Our starting design was a helical minibinder of 94 residues, and it had no reliably predicted way of sitting on its target, human prolactin-inducible protein. The structures here were computed, not measured, so take every effect on binding as a prediction too.

The target: QDNTRKIIIKNFDIPKSVRPNDEVTAVLAVQTELKECMVVKTYLISSIPLQGAFNYKYTACLCDDNPKTFYWDFYTNRTVQIAAVVDVIRELGICPDDAAVIPIKNNRFYTIEILKVE

The starting design: NELLAGLSPEDRAQVEEAVHDARYNLRQFFAEKGNSRENLREARSIFKRIFRMAANDHGYSASEVSSPKLKRYYRLVKALLRRDPALREFFASQ

This is the structural model for those sequences.
């Protein structure tokens, strides 16, 4: 596994700017280059508390033939820095036949964007 | 499964993905948060996003999710999830 990337964050899209209390949709696209499946937990972290479904953490099975895209809706009236996080976890009942690998290390991947409120 | 009869393999895979992901995530959500009115509202939002995630994974844009075809699949996913005892009451109220 000398050059195989376990998790690729293909993009993390949020609007560059919004008006106060506009509904915002954040989009996270994730892929793996491993020929195995992994259980991933995806969530957002913000520099200030946010309302809505922003705080929900998704759990999904990620395989090399099925990239995953995750969505969060939320509101804010202040500029905020937002990190999208992908954790590889051990969880039964999510991947088919529980055929999922768990890397021993490097189980957290993330990217950061800024949402400006103007 | 008779509700999936007549779907192409790709469309069946989309519906099954949405059902599987929603079942796991909503069961976990309700186990952690309970079923207060506020949490039911949040669960509806979570479910809509899980459906959109499955649709996007199968090549449908955000605008296509509103199409008559995807609205039919949305209703089908809800019908399948209503069969889950843990989620039956939630989806019966949708």
């Amino acid at each position: 596994q000398d050059n195989t990337r376990k998790i690729i964050i293909k993009n993390f899209d949020i609007p560059k700017s919004v008006r106060p209390n506009d509904e915002v949709t954040a989009v996270l696209a994730v892929q793996t280059e491993l020929k195995e499946c992994m259980v991933v937990k995806t969530y957002l972290i913000s520099s200030i508390p946010l309302q809505g479904a922003f705080n929900y953490k998704y759990t999904a099975c990620l395989c090399d033939d099925n990239p995953k895209t995750f969505y969060w809706d939320f509101y804010t009236n202040r500029t905020v820095q937002i990190a999208a996080v992908v954790d590889v976890i051990r969880e039964l009942g999510i991947c088919p036949d529980d055929a999922a690998v768990i890397p021993i290390k490097n189980n957290r991947f993330y990217t950061i964007e800024i949402l400006k409120v103007e | 499964n008779e509700l999936l009869a007549g779907l192409s393999p790709e469309d069946r895979a989309q519906v099954e993905e949405a059902v599987h992901d929603a079942r796991y995530n909503l069961r976990q959500f309700f186990a952690e948060k309970g079923n207060s009115r506020e949490n039911l509202r949040e669960a509806r939002s979570i479910f809509k996003r899980i459906f959109r995630m499955a649709a996007n994974d199968h090549g449908y844009s955000a605008s296509e999710v509103s199409s008559p075809k995807l609205k039919r699949y949305y209703r089908l996913v809800k019908a399948l999830l209503r069969r889950d005892p843990a989620l039956r009451e939630f989806f019966a109220s949708q």

Each trial changed the best design so far, which we'll call the parent.

## Trial 1: Positions 46 and 57

We began on the binder's second helix, with isoleucine 46 to tyrosine and aspartate 57 to serine. Neither old residue had contacts we could trust. With these swaps, predicted binding improved greatly, and both were kept. Tyr46 lay against the target's Tyr56 and Tyr58 and hydrogen-bonded to its Lys57 backbone, while Ser57 grazed target residues Asn66, Pro67 and Lys68. The added ring or the removed charge might have helped, but we couldn't separate them.

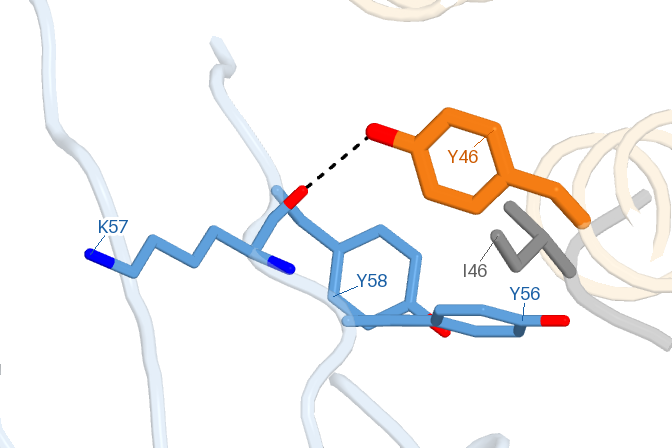
Isoleucine 46 to tyrosine, with the old side chain gray, the new one orange, and target Tyr56, Lys57 and Tyr58 blue. These views use one predicted model apiece and draw its polar contacts as dashes; the text follows the consensus of the predictions, so the two can differ.

## Trial 2: Positions 46 and 56

Next came tyrosine 46 to isoleucine, removing the ring beside the target's tyrosines, and asparagine 56 to alanine. The asparagine had hydrogen-bonded to target Thr69 and Tyr71. Affinity was expected to fall sharply, so the parent stayed. Ile46 touched only target Tyr56, and Ala56 met the asparagine's partners without hydrogen bonds. Either loss could have contributed.

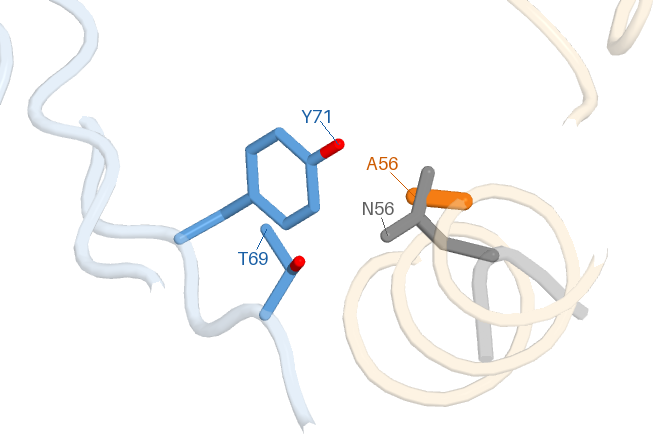
Asparagine 56 to alanine, beside target Thr69 and Tyr71.

## Trial 3: Position 45

Serine 45 to leucine replaced a hydroxyl that hydrogen-bonded to target Tyr56. Modelled affinity decreased relative to the parent, and the swap was dropped. Leucine only brushed that tyrosine, and the binder's His20 lost hold of target Ile94. Perhaps this greasy side chain fitted poorly and shifted the binder.

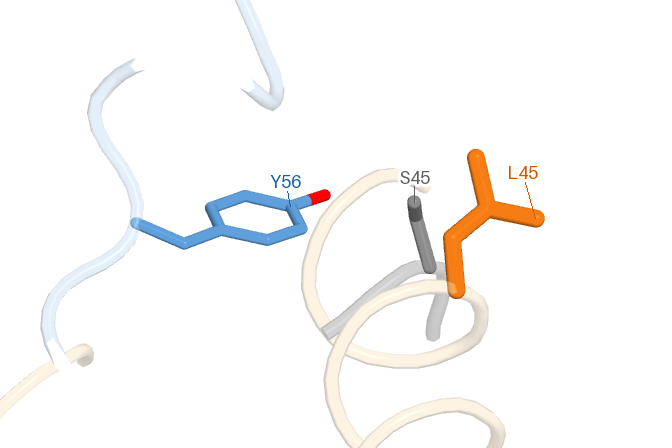
Serine 45 to leucine, beside target Tyr56.

## Trial 4: Position 56

Asparagine 56 to serine revisited the residue bonded to target Thr69 and Tyr71. Placed in the parent, it shifted predicted binding favorably and was carried forward. Serine nestled against target Thr69 and hydrogen-bonded to its backbone, while the binder's Asp21 gained a salt bridge to target Lys68. A shorter side chain that could still hydrogen-bond may have let the helix settle better against this strand.

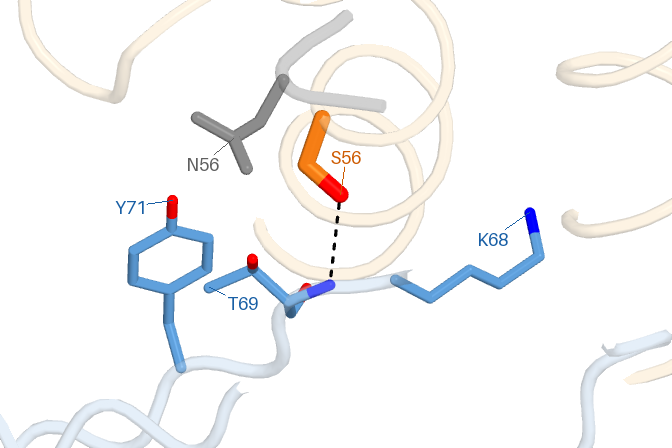
Asparagine 56 to serine, with target Lys68, Thr69 and Tyr71.

## Trial 5: Positions 28 and 62

Glutamine 28 to aspartate, on the first helix, came with alanine 62 to valine, on the third. The glutamine had skimmed target Thr59, and the alanine had rested on target Tyr71. As for predicted binding, it was essentially unaffected, and neither swap was kept. Asp28 found no lasting partner and Val62 met the same tyrosine, so apparently little of value was gained or lost.

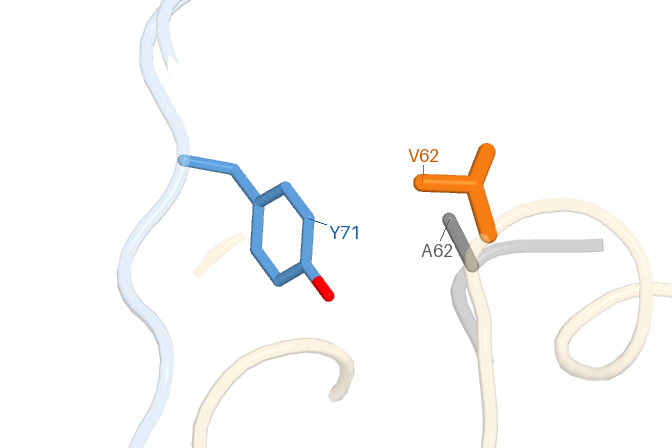
Alanine 62 to valine, beside target Tyr71.

## Trial 6: Positions 46 and 48

Here tyrosine 46 to isoleucine was paired with lysine 48 to arginine. The tyrosine had engaged the target from Tyr56 to Tyr58, while the lysine had no consistent contact. With this pair, affinity was expected to drop steeply, and the parent stood. Ile46 still touched target Tyr56, but the binder's Glu42 and Ser45 let go of that ring as its Asn25 and Phe29 took hold. Arg48 formed a salt bridge with target Asp73. These mixed changes didn't explain so large a loss or single out either swap.

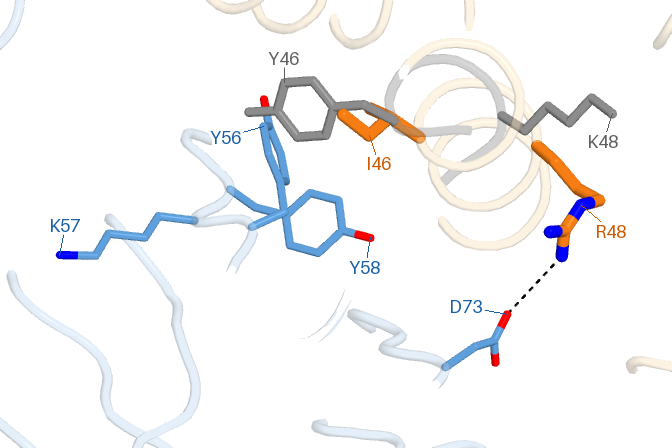
Tyrosine 46 to isoleucine and lysine 48 to arginine, with target Tyr56, Lys57, Tyr58 and Asp73.

## Trial 7: Position 45

Serine 45 to arginine changed a residue that both touched and hydrogen-bonded to target Tyr56. Computed affinity stayed near that of the parent, which we retained. Arginine reached target Glu23 instead, making a salt bridge that may have offset the lost bond.

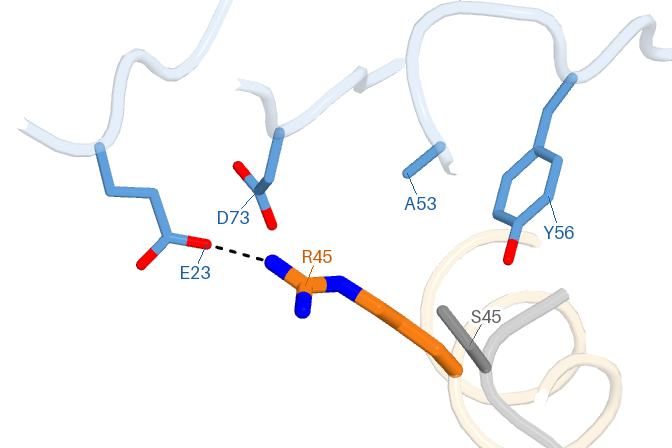
Serine 45 to arginine, with target Glu23, Ala53, Tyr56 and Asp73.

## Trial 8: Positions 46 and 52

Then came tyrosine 46 to glutamate and arginine 52 to tryptophan. The tyrosine had leaned on target Tyr56 and Tyr58, the arginine on target Tyr71. Together the swaps shifted predicted binding very unfavorably and were discarded. No dependable placement remained to inspect. A charge beside aromatic rings could have been costly, as could the rigid bulk of tryptophan.

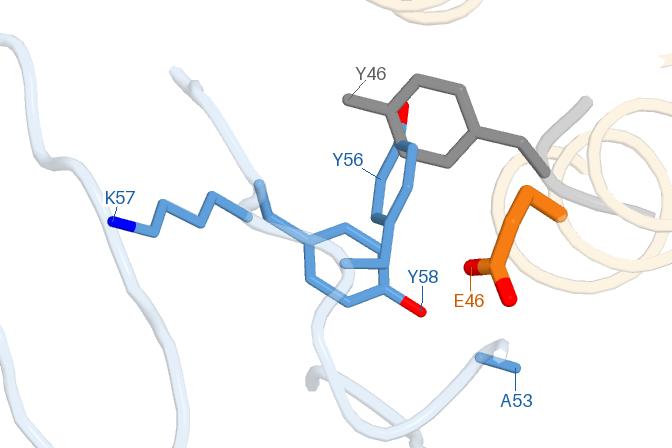
Tyrosine 46 to glutamate, with target Ala53, Tyr56, Lys57 and Tyr58.

## Trial 9: Position 40

Leucine 40 to arginine altered a second-helix residue with no regular target contact. Modelled binding was about the same, and the parent stayed. Arginine found no partner either, presumably because this position lay outside the interface.

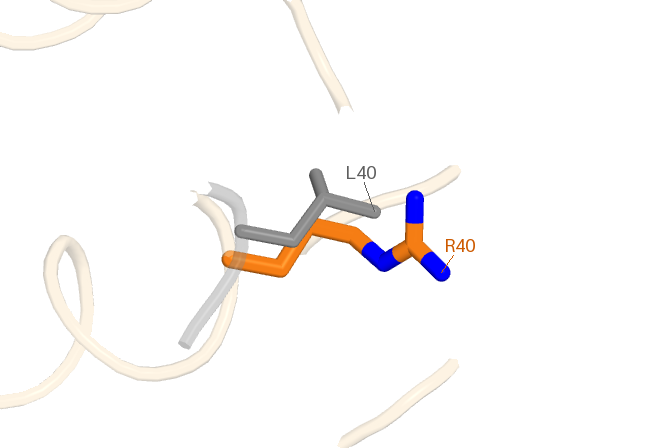
Leucine 40 to arginine, with no target residue near enough to draw.

## Trial 10: Position 49

Arginine 49 to asparagine shortened a side chain that lay along target Tyr56, Tyr58 and Asp73, forming a salt bridge with the last. Affinity was expected to increase slightly, and the swap was kept. Asparagine hydrogen-bonded to target Asp73 and sat against the target's Tyr58 and Tyr71. A compact polar group seemed enough here, even without a charge.

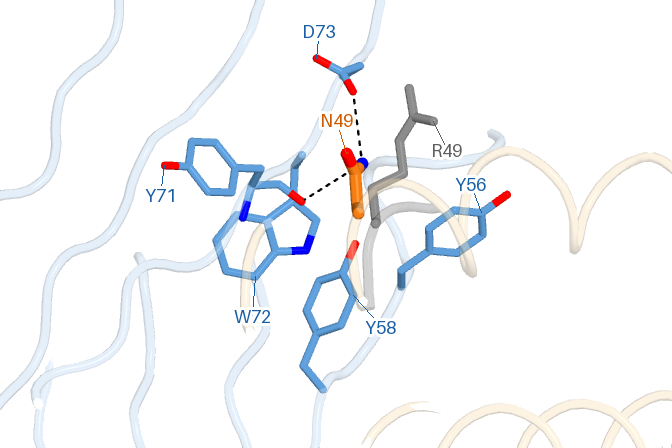
Arginine 49 to asparagine, among target Tyr56, Tyr58, Tyr71, Trp72 and Asp73.

## Trial 11: Positions 42 and 57

Glutamate 42 to methionine came with serine 57 to lysine. The glutamate had touched target Tyr56 and bonded to it through its own backbone, while the serine had rested on target Lys68. Against the parent, predicted affinity decreased slightly, so both were dropped. Met42 kept the backbone bond and met target Gly52, Lys57 hardly reached target Asn66, and the binder's Ser56 lost target Thr69. A long, positive side chain near the target's lysine may have been unwelcome, though neither swap was tested alone.

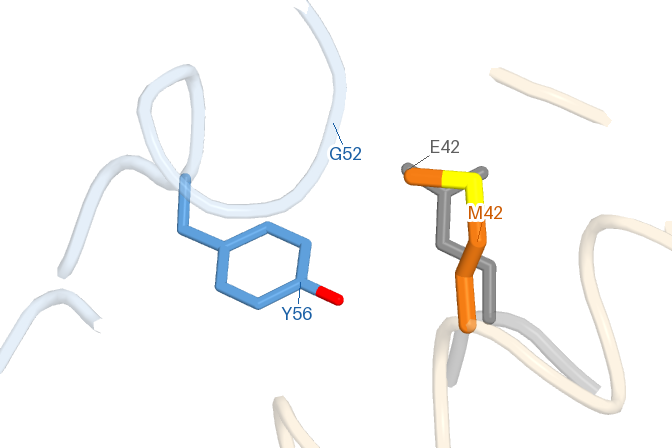
Glutamate 42 to methionine, beside target Gly52 and Tyr56.

## Trial 12: Positions 45 and 46

Serine 45 to threonine and tyrosine 46 to isoleucine changed adjacent residues. The serine had hydrogen-bonded to target Tyr56, and the tyrosine had spanned target Tyr56 to Tyr58. Put into the parent, the pair shifted computed binding favorably, and both were carried forward. Thr45 sat against target Ala53, and Ile46 against target Tyr56. On the binder's first helix, Tyr24 gained contacts with target Leu92 and Gly93, and the backbone of Asn25 bonded to target Tyr56.

Notice that the same isoleucine had accompanied large predicted losses earlier. Threonine, or the asparagine now at 49, may have supported a seating that suited it, but no trial isolated the cause.

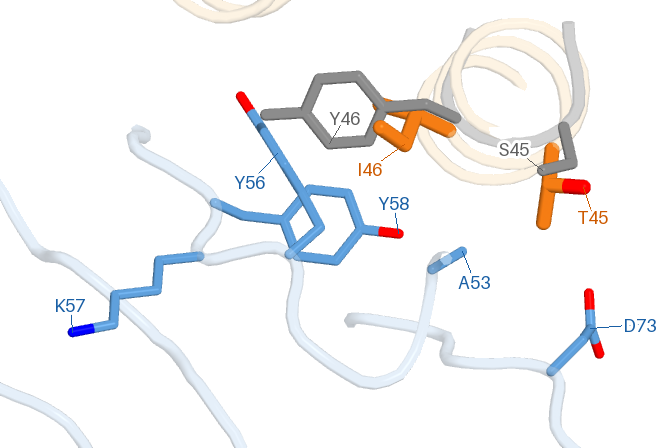
Serine 45 to threonine and tyrosine 46 to isoleucine, with target Ala53, Tyr56, Lys57, Tyr58 and Asp73.

## Trial 13: Position 28

Glutamine 28 to arginine replaced a residue in faint contact with target Lys41, Thr59 and Glu91. Predicted binding was largely unaffected, and the parent remained. Arginine made a salt bridge to target Glu91 but also approached the target's positive Lys41, so attraction and repulsion may have cancelled.

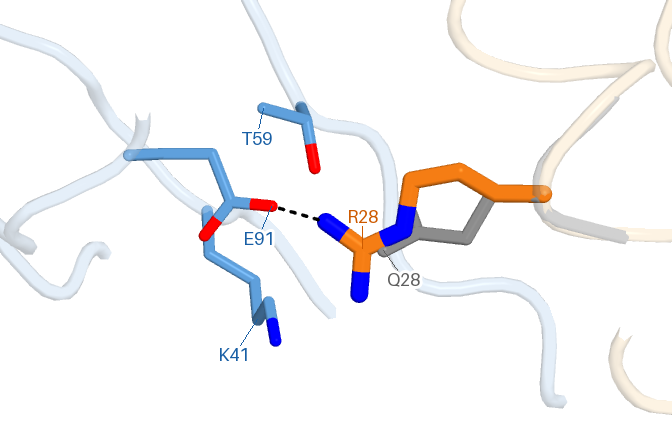
Glutamine 28 to arginine, with target Lys41, Thr59 and Glu91.

## Trial 14: Position 50

Isoleucine 50 to tyrosine changed a second-helix residue that pressed against target Tyr58. Affinity was expected to decrease greatly, and the swap was rejected. The binder no longer had a convincing placement. Possibly the larger ring and its hydroxyl couldn't fit where isoleucine had.

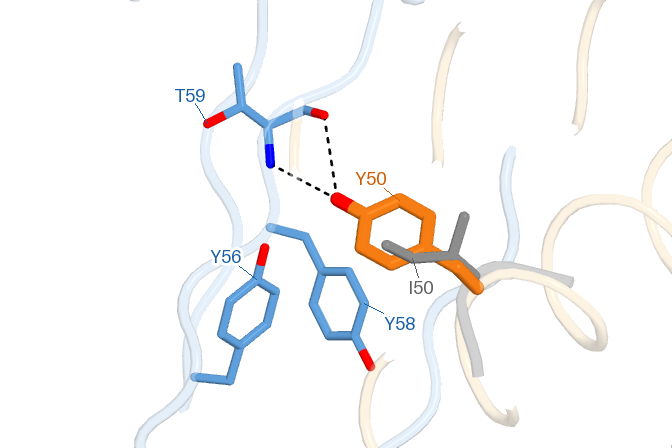
Isoleucine 50 to tyrosine, with target Tyr56, Tyr58 and Thr59.

## Trial 15: Position 48

Lysine 48 to tyrosine replaced a residue that by now formed a salt bridge with target Asp73. Modelled affinity held at about the parent's level, and the swap wasn't adopted. Tyrosine made no persistent contact. The bridge seemed dispensable, perhaps because the parent's Asn49 and Arg52 also engaged that aspartate.

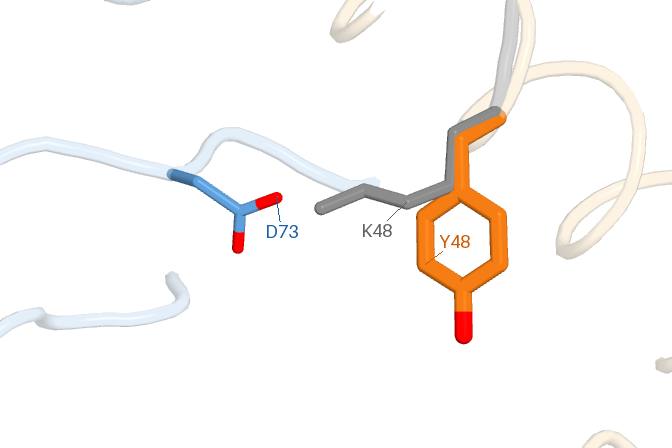
Lysine 48 to tyrosine, beside target Asp73.

## The final design

The best design came from trial 12, and its predicted binding was far better than the start's. It carried Thr45, Asn49, Ser56 and Ser57, with position 46 back at isoleucine.

Its sequence: NELLAGLSPEDRAQVEEAVHDARYNLRQFFAEKGNSRENLREARTIFKNIFRMAASSHGYSASEVSSPKLKRYYRLVKALLRRDPALREFFASQ

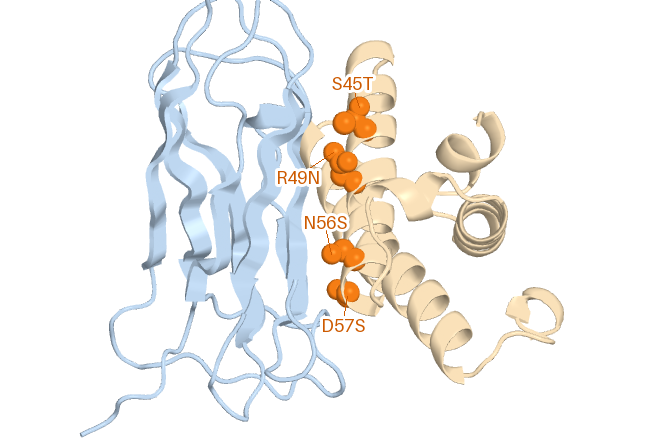
The whole final complex, with the target pale blue, the binder pale orange, and side chains that differ from the start as orange spheres.

So what did this target want? The predictions favored two helices sharing a tyrosine-rich surface. Hydrophobic side chains met its rings, with binder Phe29 and Ile46 on target Tyr56, Ile50 on target Tyr58, and Met53 on target Phe70. On the first helix, Glu17 and Asp21 paired with target Lys68, His20 and Tyr24 held the target's loop around Ile94, and Asn25 bonded to target Tyr56, though none of these was varied.

Along the second helix, the predictions favored compact polar residues: asparagine at 49 for target Asp73, serine at 56 for target Thr69, and, with less direct evidence, serine at 57 for target Asn66 and Pro67. They supported Thr45 and Ile46 as a pair. They argued against leucine at 45, tyrosine at 50, and glutamate at 46 combined with tryptophan at 52, and they gave little reason to add salt bridges for their own sake.